Substitutions in a Minibinder Against Bacterial Thioredoxin

The target was a bacterial thioredoxin, with this sequence: MVKDINAEEYEQIKDSKNTVVIDFHATWCGPCKILSPILEELQGEMNDVEFVKLDVDQFPEISGANQVMGVPTVVILKDGEIKERFVGVQPKEVIKEKILAIS

The starting design was a minibinder of 94 residues: QNFLSAEGRRRRRRRRFLEFVAQQFGPENRRVAERMVERYGDVESLADLSPEEVEEVRAIRESFGLYPSEELTEEEELRALETFFRGFRYFLDN

A model of the two together, with the target as the first chain:
Amino acid sequence: MVKDINAEEYEQIKDSKNTVVIDFHATWCGPCKILSPILEELQGEMNDVEFVKLDVDQFPEISGANQVMGVPTVVILKDGEIKERFVGVQPKEVIKEKILAIS
Amino acid sequence: QNFLSAEGRRRRRRRRFLEFVAQQFGPENRRVAERMVERYGDVESLADLSPEEVEEVRAIRESFGLYPSEELTEEEELRALETFFRGFRYFLDN
Repeated sequence: MVKDINAEEYEQIKDSKNTVVIDFHATWCGPCKILSPILEELQGEMNDVEFVKLDVDQFPEISGANQVMGVPTVVILKDGEIKERFVGVQPKEVIKEKILAIS
Repeated sequence: QNFLSAEGRRRRRRRRFLEFVAQQFGPENRRVAERMVERYGDVESLADLSPEEVEEVRAIRESFGLYPSEELTEEEELRALETFFRGFRYFLDN
């Protein structure tokens, strides 16, 4: 549901004029598996927001450029600028409020 | 007008890391981040550290509130610690 993107796709989306939610994750990360379905629900509710995820082990340079020091880390971009960054799982409605405040 | 020297850019990146830690993880962690930079700022990877030094880096990560899953094996927790140190390196190098 939320697309796992590669470096080329990241380059295309990082400067989007839309609100972009990036889930930085890893396959060994238990909390990432809890966050993933929450973001899938939000994607279904927020058609004007771009949701993607990116594996930090496959793309360490991209995760580093976004100042990711742990997983899961959610970065919310608007107009190519990081507007919000948080680490760990948060309730769906808390995440939704953060996205709406940026949008 | 002057360009920053390589040493000036290195000092600027280190200062930015301290400010980032204070903002993201709380002002009390600034001093913890200062020690991390002082002791490990020139260490290229976690693999270069003694077991005692790895435990110090683990404690720093815990101080920042970065979670491992309780379900993580010892090996998976080490990968979480490697992710943390990699983020530290990229911050200081860029």

The site on the target was made largely of loops. It included the broad aromatic ring of W28, the acidic D57 and the flexible, hydrophobic M69, and it was bordered by helical residues from P60 to A65 and by a strand carrying R85 and V87. No binder described here was ever made or assayed, so the structures and the effects on binding are all predictions.

In the starting design, the binder's helix 4 supplied much of the interface: E76, R79 and A80 lay against target W28, F84 met target M69, and R86, Y90 and F91 covered the target from V56 to Q67. The binder's F17 and F20, in helix 1, and L66 and L72, in a loop, also reached the site. Each mutant was built from the best design so far and compared with it.

The first mutant combined F20Y, E71D and F84W, and its predicted affinity was far lower. F20 had rested on target Q67 and R85, and F84 on target M69, while the loop residue E71 had no lasting contact. Tyrosine adds a polar hydroxyl and tryptophan adds bulk, and either might disturb a close fit. The model could not place this mutant reliably, however, so the cause remained uncertain.

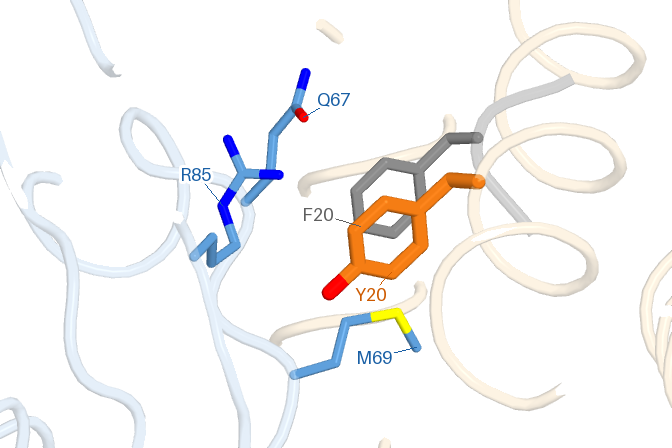
Binder substitution F20Y beside target Q67, M69 and R85, with the old side chain in gray, the new one in orange and target residues in blue. The close-ups each come from a single predicted structure, whose polar contacts are dashed; the text goes by what most predictions agree on, which may be fewer bonds.

With R14Q, A59S and R79A, predicted affinity was about the same, and the starting design was kept. Binder positions 14 and 59, in helices 1 and 3, made no consistent contact before or after. R79 had lain against target W28 and formed a salt bridge with target D57, whereas alanine only grazed them. This suggested that the salt bridge contributed little overall, perhaps because water competes well for exposed charges.

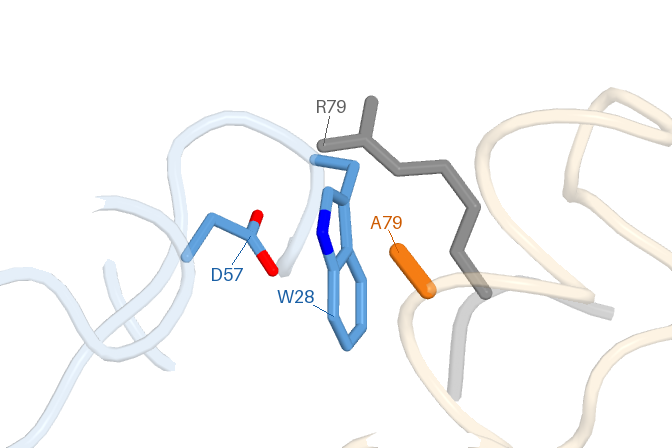
Binder substitution R79A beside target W28 and D57.

Q24E, F84N and G87K made the binder far less likely to bind, by the model, and left it without a dependable pose. Q24, in helix 1, had brushed target R85, and G87, in helix 4, had brushed target V68 and M69. Asparagine removed the ring that F84 had laid on that methionine, and lysine put a long, charged chain where there had been none. Both plausibly suited the hydrophobic patch poorly.

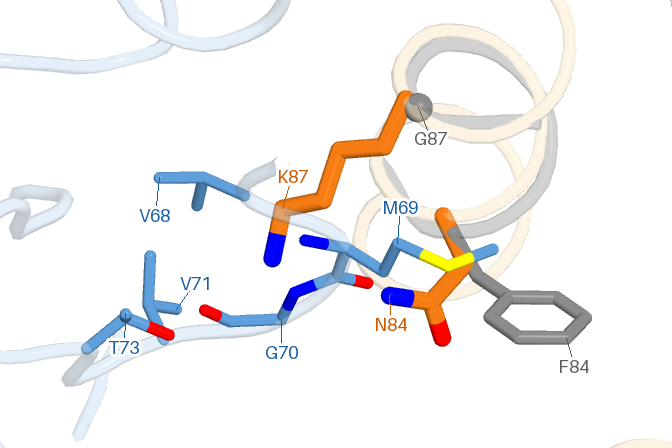
Binder substitutions G87K and F84N, superimposed on the earlier pose, with target V68, M69, G70, V71 and T73.

Predicted affinity was much lower for F25G, R79L and F91Y, and no convincing complex emerged. F25, in helix 1, had lightly touched target M69, and F91 had leaned on target Q67. Leucine could not keep the salt bridge from R79 to target D57, but neither could alanine, which had been tolerated. Glycine may have loosened helix 1, or the new hydroxyl may have fitted badly.

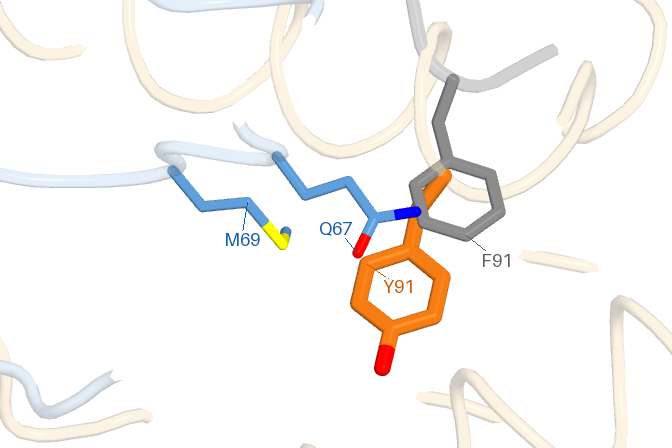
Binder substitution F91Y beside target Q67 and M69.

The mutant carrying R79F and Y90V was far less likely to bind, by the model. F79 stayed against target W28 but had no charge to offer target D57. Y90 had spread across target P60, E61 and G64, of which valine reached only G64. A small, branched side chain covers less surface and sits less comfortably in a helix, which made Y90V a reasonable suspect, although it was not tried alone.

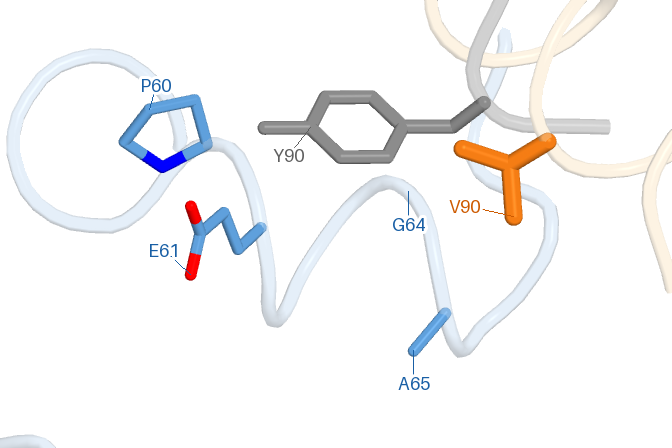
Binder substitution Y90V beside target P60, E61, G64 and A65.

S69Y with R79E gave a far lower predicted affinity. The binder's loop position 69 had no persistent contact as either serine or tyrosine. E79 still lay on target W28, but it placed a negative charge near target D57, where arginine had made a salt bridge. Repulsion was the likely explanation, since reversing a charge can cost much more than removing it.

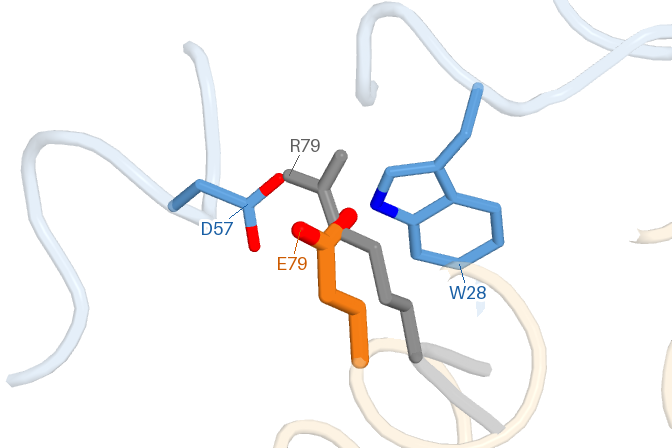
Binder substitution R79E beside target W28 and D57.

R79K and T83S together left the binder much less likely to bind, by the model. Lysine kept the contact with target W28 but did not form the salt bridge to target D57. T83, in helix 4, had skimmed target W28, V56, D57, M69 and G70, and serine skimmed only W28 and V56. The threonine methyl may have filled a useful space, but these modest changes did not clearly explain so large a drop.

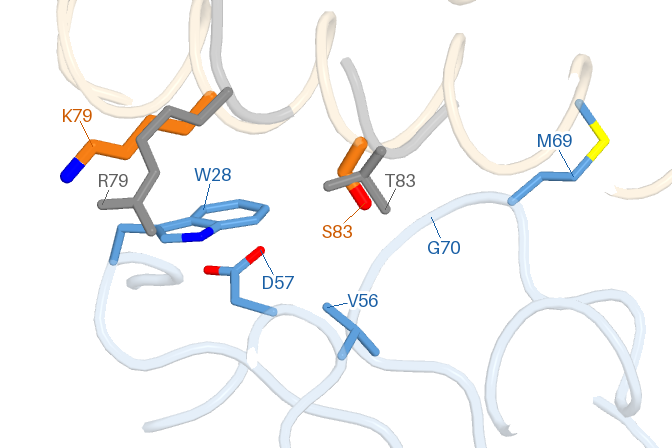
Binder substitutions T83S and R79K beside target W28, V56, D57, M69 and G70.

For F17R, S69T and R79L, predicted affinity was far lower, and the model settled on no clear placement. F17 had pressed against target M69, so arginine brought a charge to a nonpolar contact, a probable source of harm. Leucine also gave up the pairing of R79 with target D57, while binder S69 had no regular contact to lose.

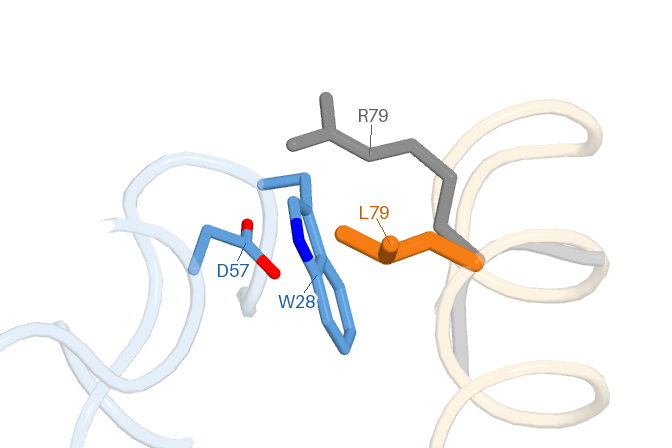
Binder substitution R79L, superimposed on the earlier pose, with target W28 and D57.

L66E and F91M produced a higher predicted affinity, and this mutant became the best design so far. E66 lay against target V87, as leucine had. M91 kept the contact that F91 had made with target Q67 and also reached target M69, while the backbone of binder F84 gained a hydrogen bond to the backbone of that same M69. A flexible methionine may have let helix 4 settle closer than a rigid ring allowed, though the credit could not be divided. Both substitutions were carried forward.

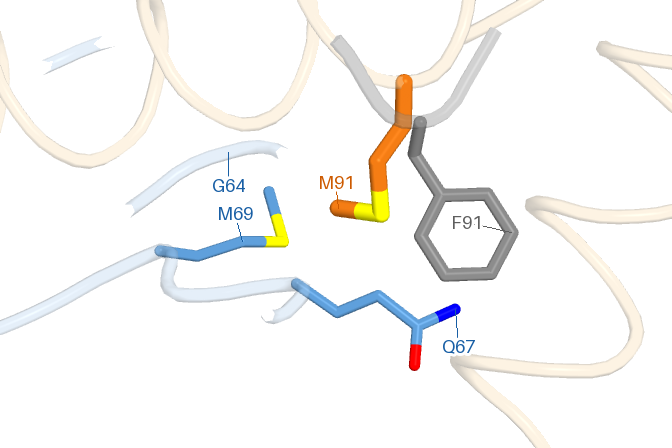
Binder substitution F91M beside target G64, Q67 and M69.

Adding A80W and F84W made the new design far less likely to bind, by the model, with no trustworthy pose. A80 had sat directly against target W28, and F84 had held target M69 through both packing and the backbone hydrogen bond. Tryptophan is much larger than alanine and somewhat larger than phenylalanine, so crowding along this face of helix 4 was a natural inference.

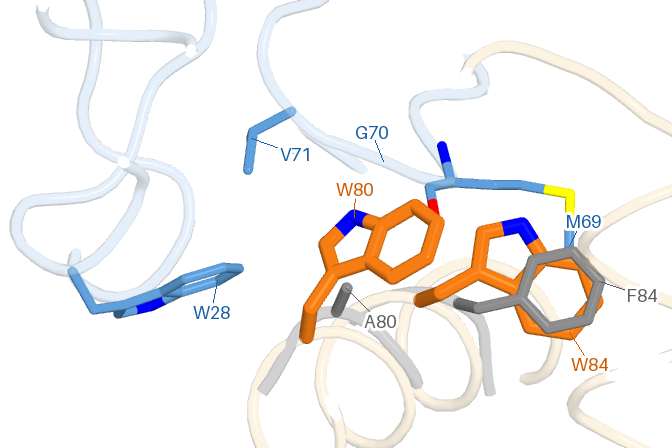
Binder substitutions A80W and F84W, superimposed on the earlier pose, with target W28, M69, G70 and V71.

The combination of Q24E, F84W and Y90L had a much lower predicted affinity and could not be positioned with confidence. Q24 had rested on target R85, F84 on target M69, and Y90 on target E61, G64 and A65. Glutamate might seem a good partner for arginine, but any benefit was hidden by the accompanying loss of the flat tyrosine ring and the added bulk of tryptophan. F84W had now appeared in several poor mutants, which implicated it without isolating it.

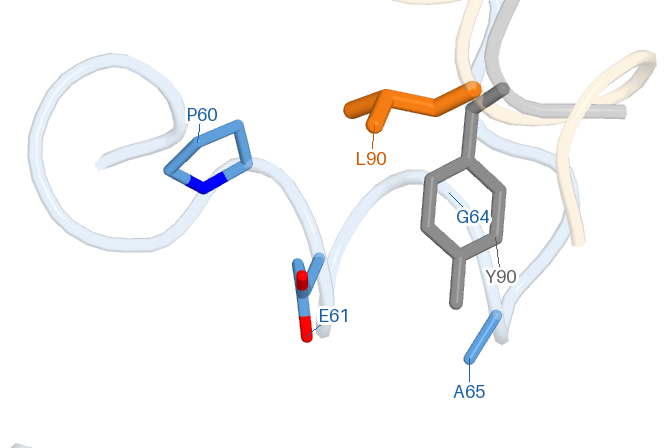
Binder substitution Y90L beside target P60, E61, G64 and A65.

With F20L and R86I, binding was far less likely, by the model. L20 retained target Q67 but lost target R85. Binder R86 had made a hydrogen bond to the backbone of target V56 and a salt bridge with target D57, and isoleucine preserved only its contact with target P60. The binder shifted, its T83 gaining a hydrogen bond to target D57 and its F84 losing the backbone bond to target M69. The shorter side chains may have been unable to hold the earlier position.

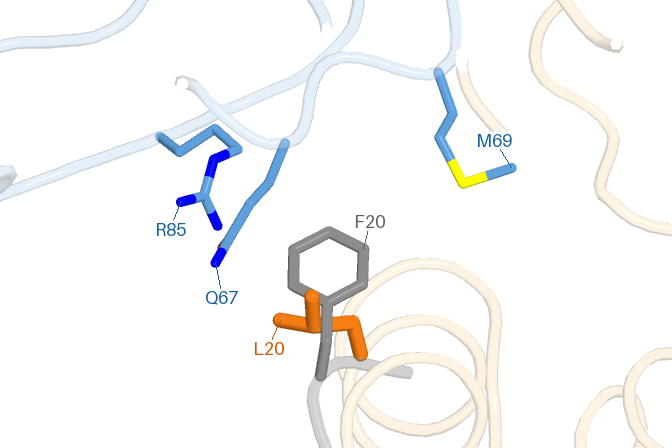
Binder substitution F20L beside target Q67, M69 and R85.

E66D, E76D and R79E lowered predicted affinity sharply. The shorter D66 lost target V87, and E79, though still on target W28, again set a negative charge beside target D57. D76 met target W28 more fully than glutamate had, and binder L72 also reached it. Further along helix 4, however, F84 lost its backbone bond to target M69, M91 lost contact with that residue, and Y90 left target E61. Repulsion at position 79 may have unsettled the helix.

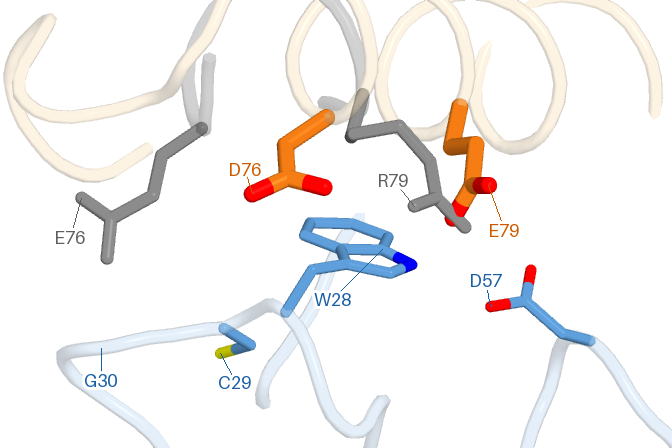
Binder substitutions R79E and E76D beside target W28, C29, G30 and D57.

A mutant with F17K, E66M and R86K was much less likely to bind, by the model, which found no reliable arrangement for it. As with F17R, a charge replaced a ring that had covered target M69. Lysine at 86 lacked the broad guanidinium group that could bridge target V56 and D57. Methionine at 66 seemed chemically compatible with target V87, so the lysines were the likelier causes.

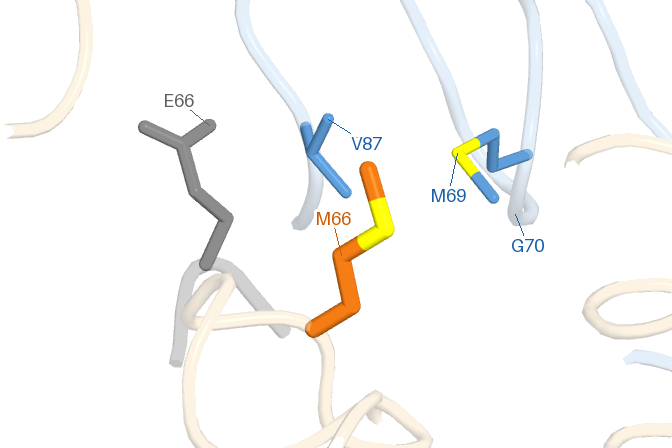
Binder substitution E66M, superimposed on the earlier pose, with target M69, G70 and V87.

For E66L, Y67I and R79K, predicted affinity was higher, and all three were carried forward in the new best design so far. In the binder's loop, Y67 had lain on target G70 and V87. I67 instead met target W28, C29 and P31, a nonpolar cluster suited to an aliphatic side chain, and the restored L66 moved from target V87 to G70. Binder F25 gained packing against target M69 and V87, and binder L72 against target W28.

Meanwhile, K79 touched target W28 and D57 without a salt bridge, binder R86 lost its polar bonds to target V56 and D57, and binder F84 lost its backbone bond. Better hydrophobic packing apparently outweighed these losses. Since R79K had earlier fared badly alongside T83S, the loop substitutions were the more plausible source of the gain.

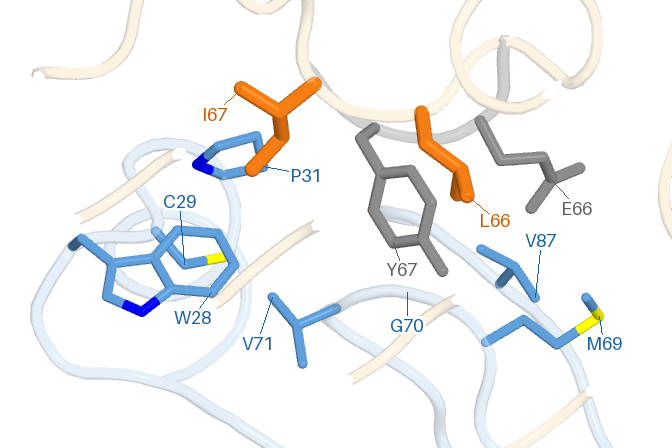
Binder substitutions Y67I and E66L, with the old binder superimposed on the new pose, beside target W28, C29, P31, M69, G70, V71 and V87.

I67S, F88L and Y90M gave a far lower predicted affinity and were not kept. The small, polar S67 lost the contacts of isoleucine with target W28, C29 and P31. Position 88, in helix 4, only grazed target M69 either way, M90 covered target G64 and A65 as tyrosine had, and binder L66 gained target M69. The contacts therefore pointed mainly toward I67S, without clearing the others.

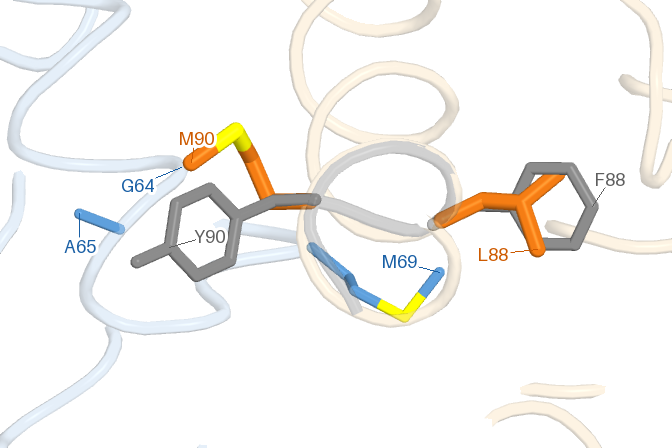
Binder substitutions Y90M and F88L beside target G64, A65 and M69.

The best design overall differed from the start by Y67I, R79K and F91M, position 66 having returned to leucine. Its predicted affinity was far higher than that of the starting design, and its interface was modelled with confidence.

Its sequence was: QNFLSAEGRRRRRRRRFLEFVAQQFGPENRRVAERMVERYGDVESLADLSPEEVEEVRAIRESFGLIPSEELTEEEELKALETFFRGFRYMLDN

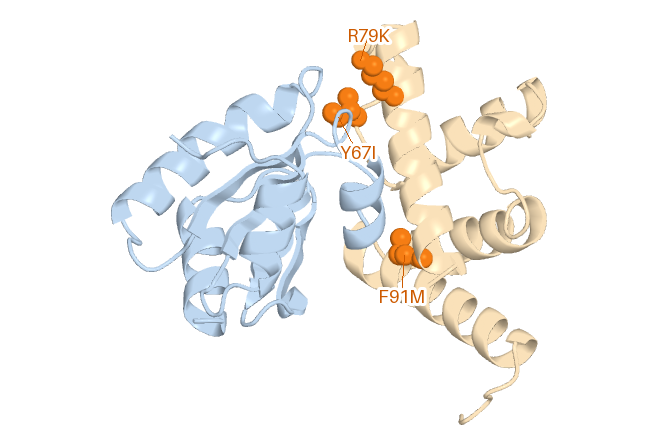
The whole final complex, with the target in pale blue, the binder in pale orange and the side chains that differ from the start as orange spheres.

Taken together, the predictions favored hydrophobic enclosure of target M69 and W28. Binder F17, F25, F84 and M91 surrounded the methionine. Binder I67, L72, E76, K79 and the small A80 lined the tryptophan, with the aliphatic I67 extending to target C29 and P31 and L66 covering target G70. At the edges, the favored design had F20 on target Q67 and R85, Q24 on target R85, the long R86 on target P60, and the aromatic Y90 on target G64 and A65. Salt bridges appeared dispensable, as the best design had none across the interface.

The predictions disfavored mutants with a charge at binder position 17, an acid at 79 facing target D57, tryptophan at 80 or 84, small polar residues at 67 or 84, or smaller side chains at 20, 86 and 90. Because the substitutions always came in groups, each of these warnings was an inference, strongest where the same kind of change fared badly in different company.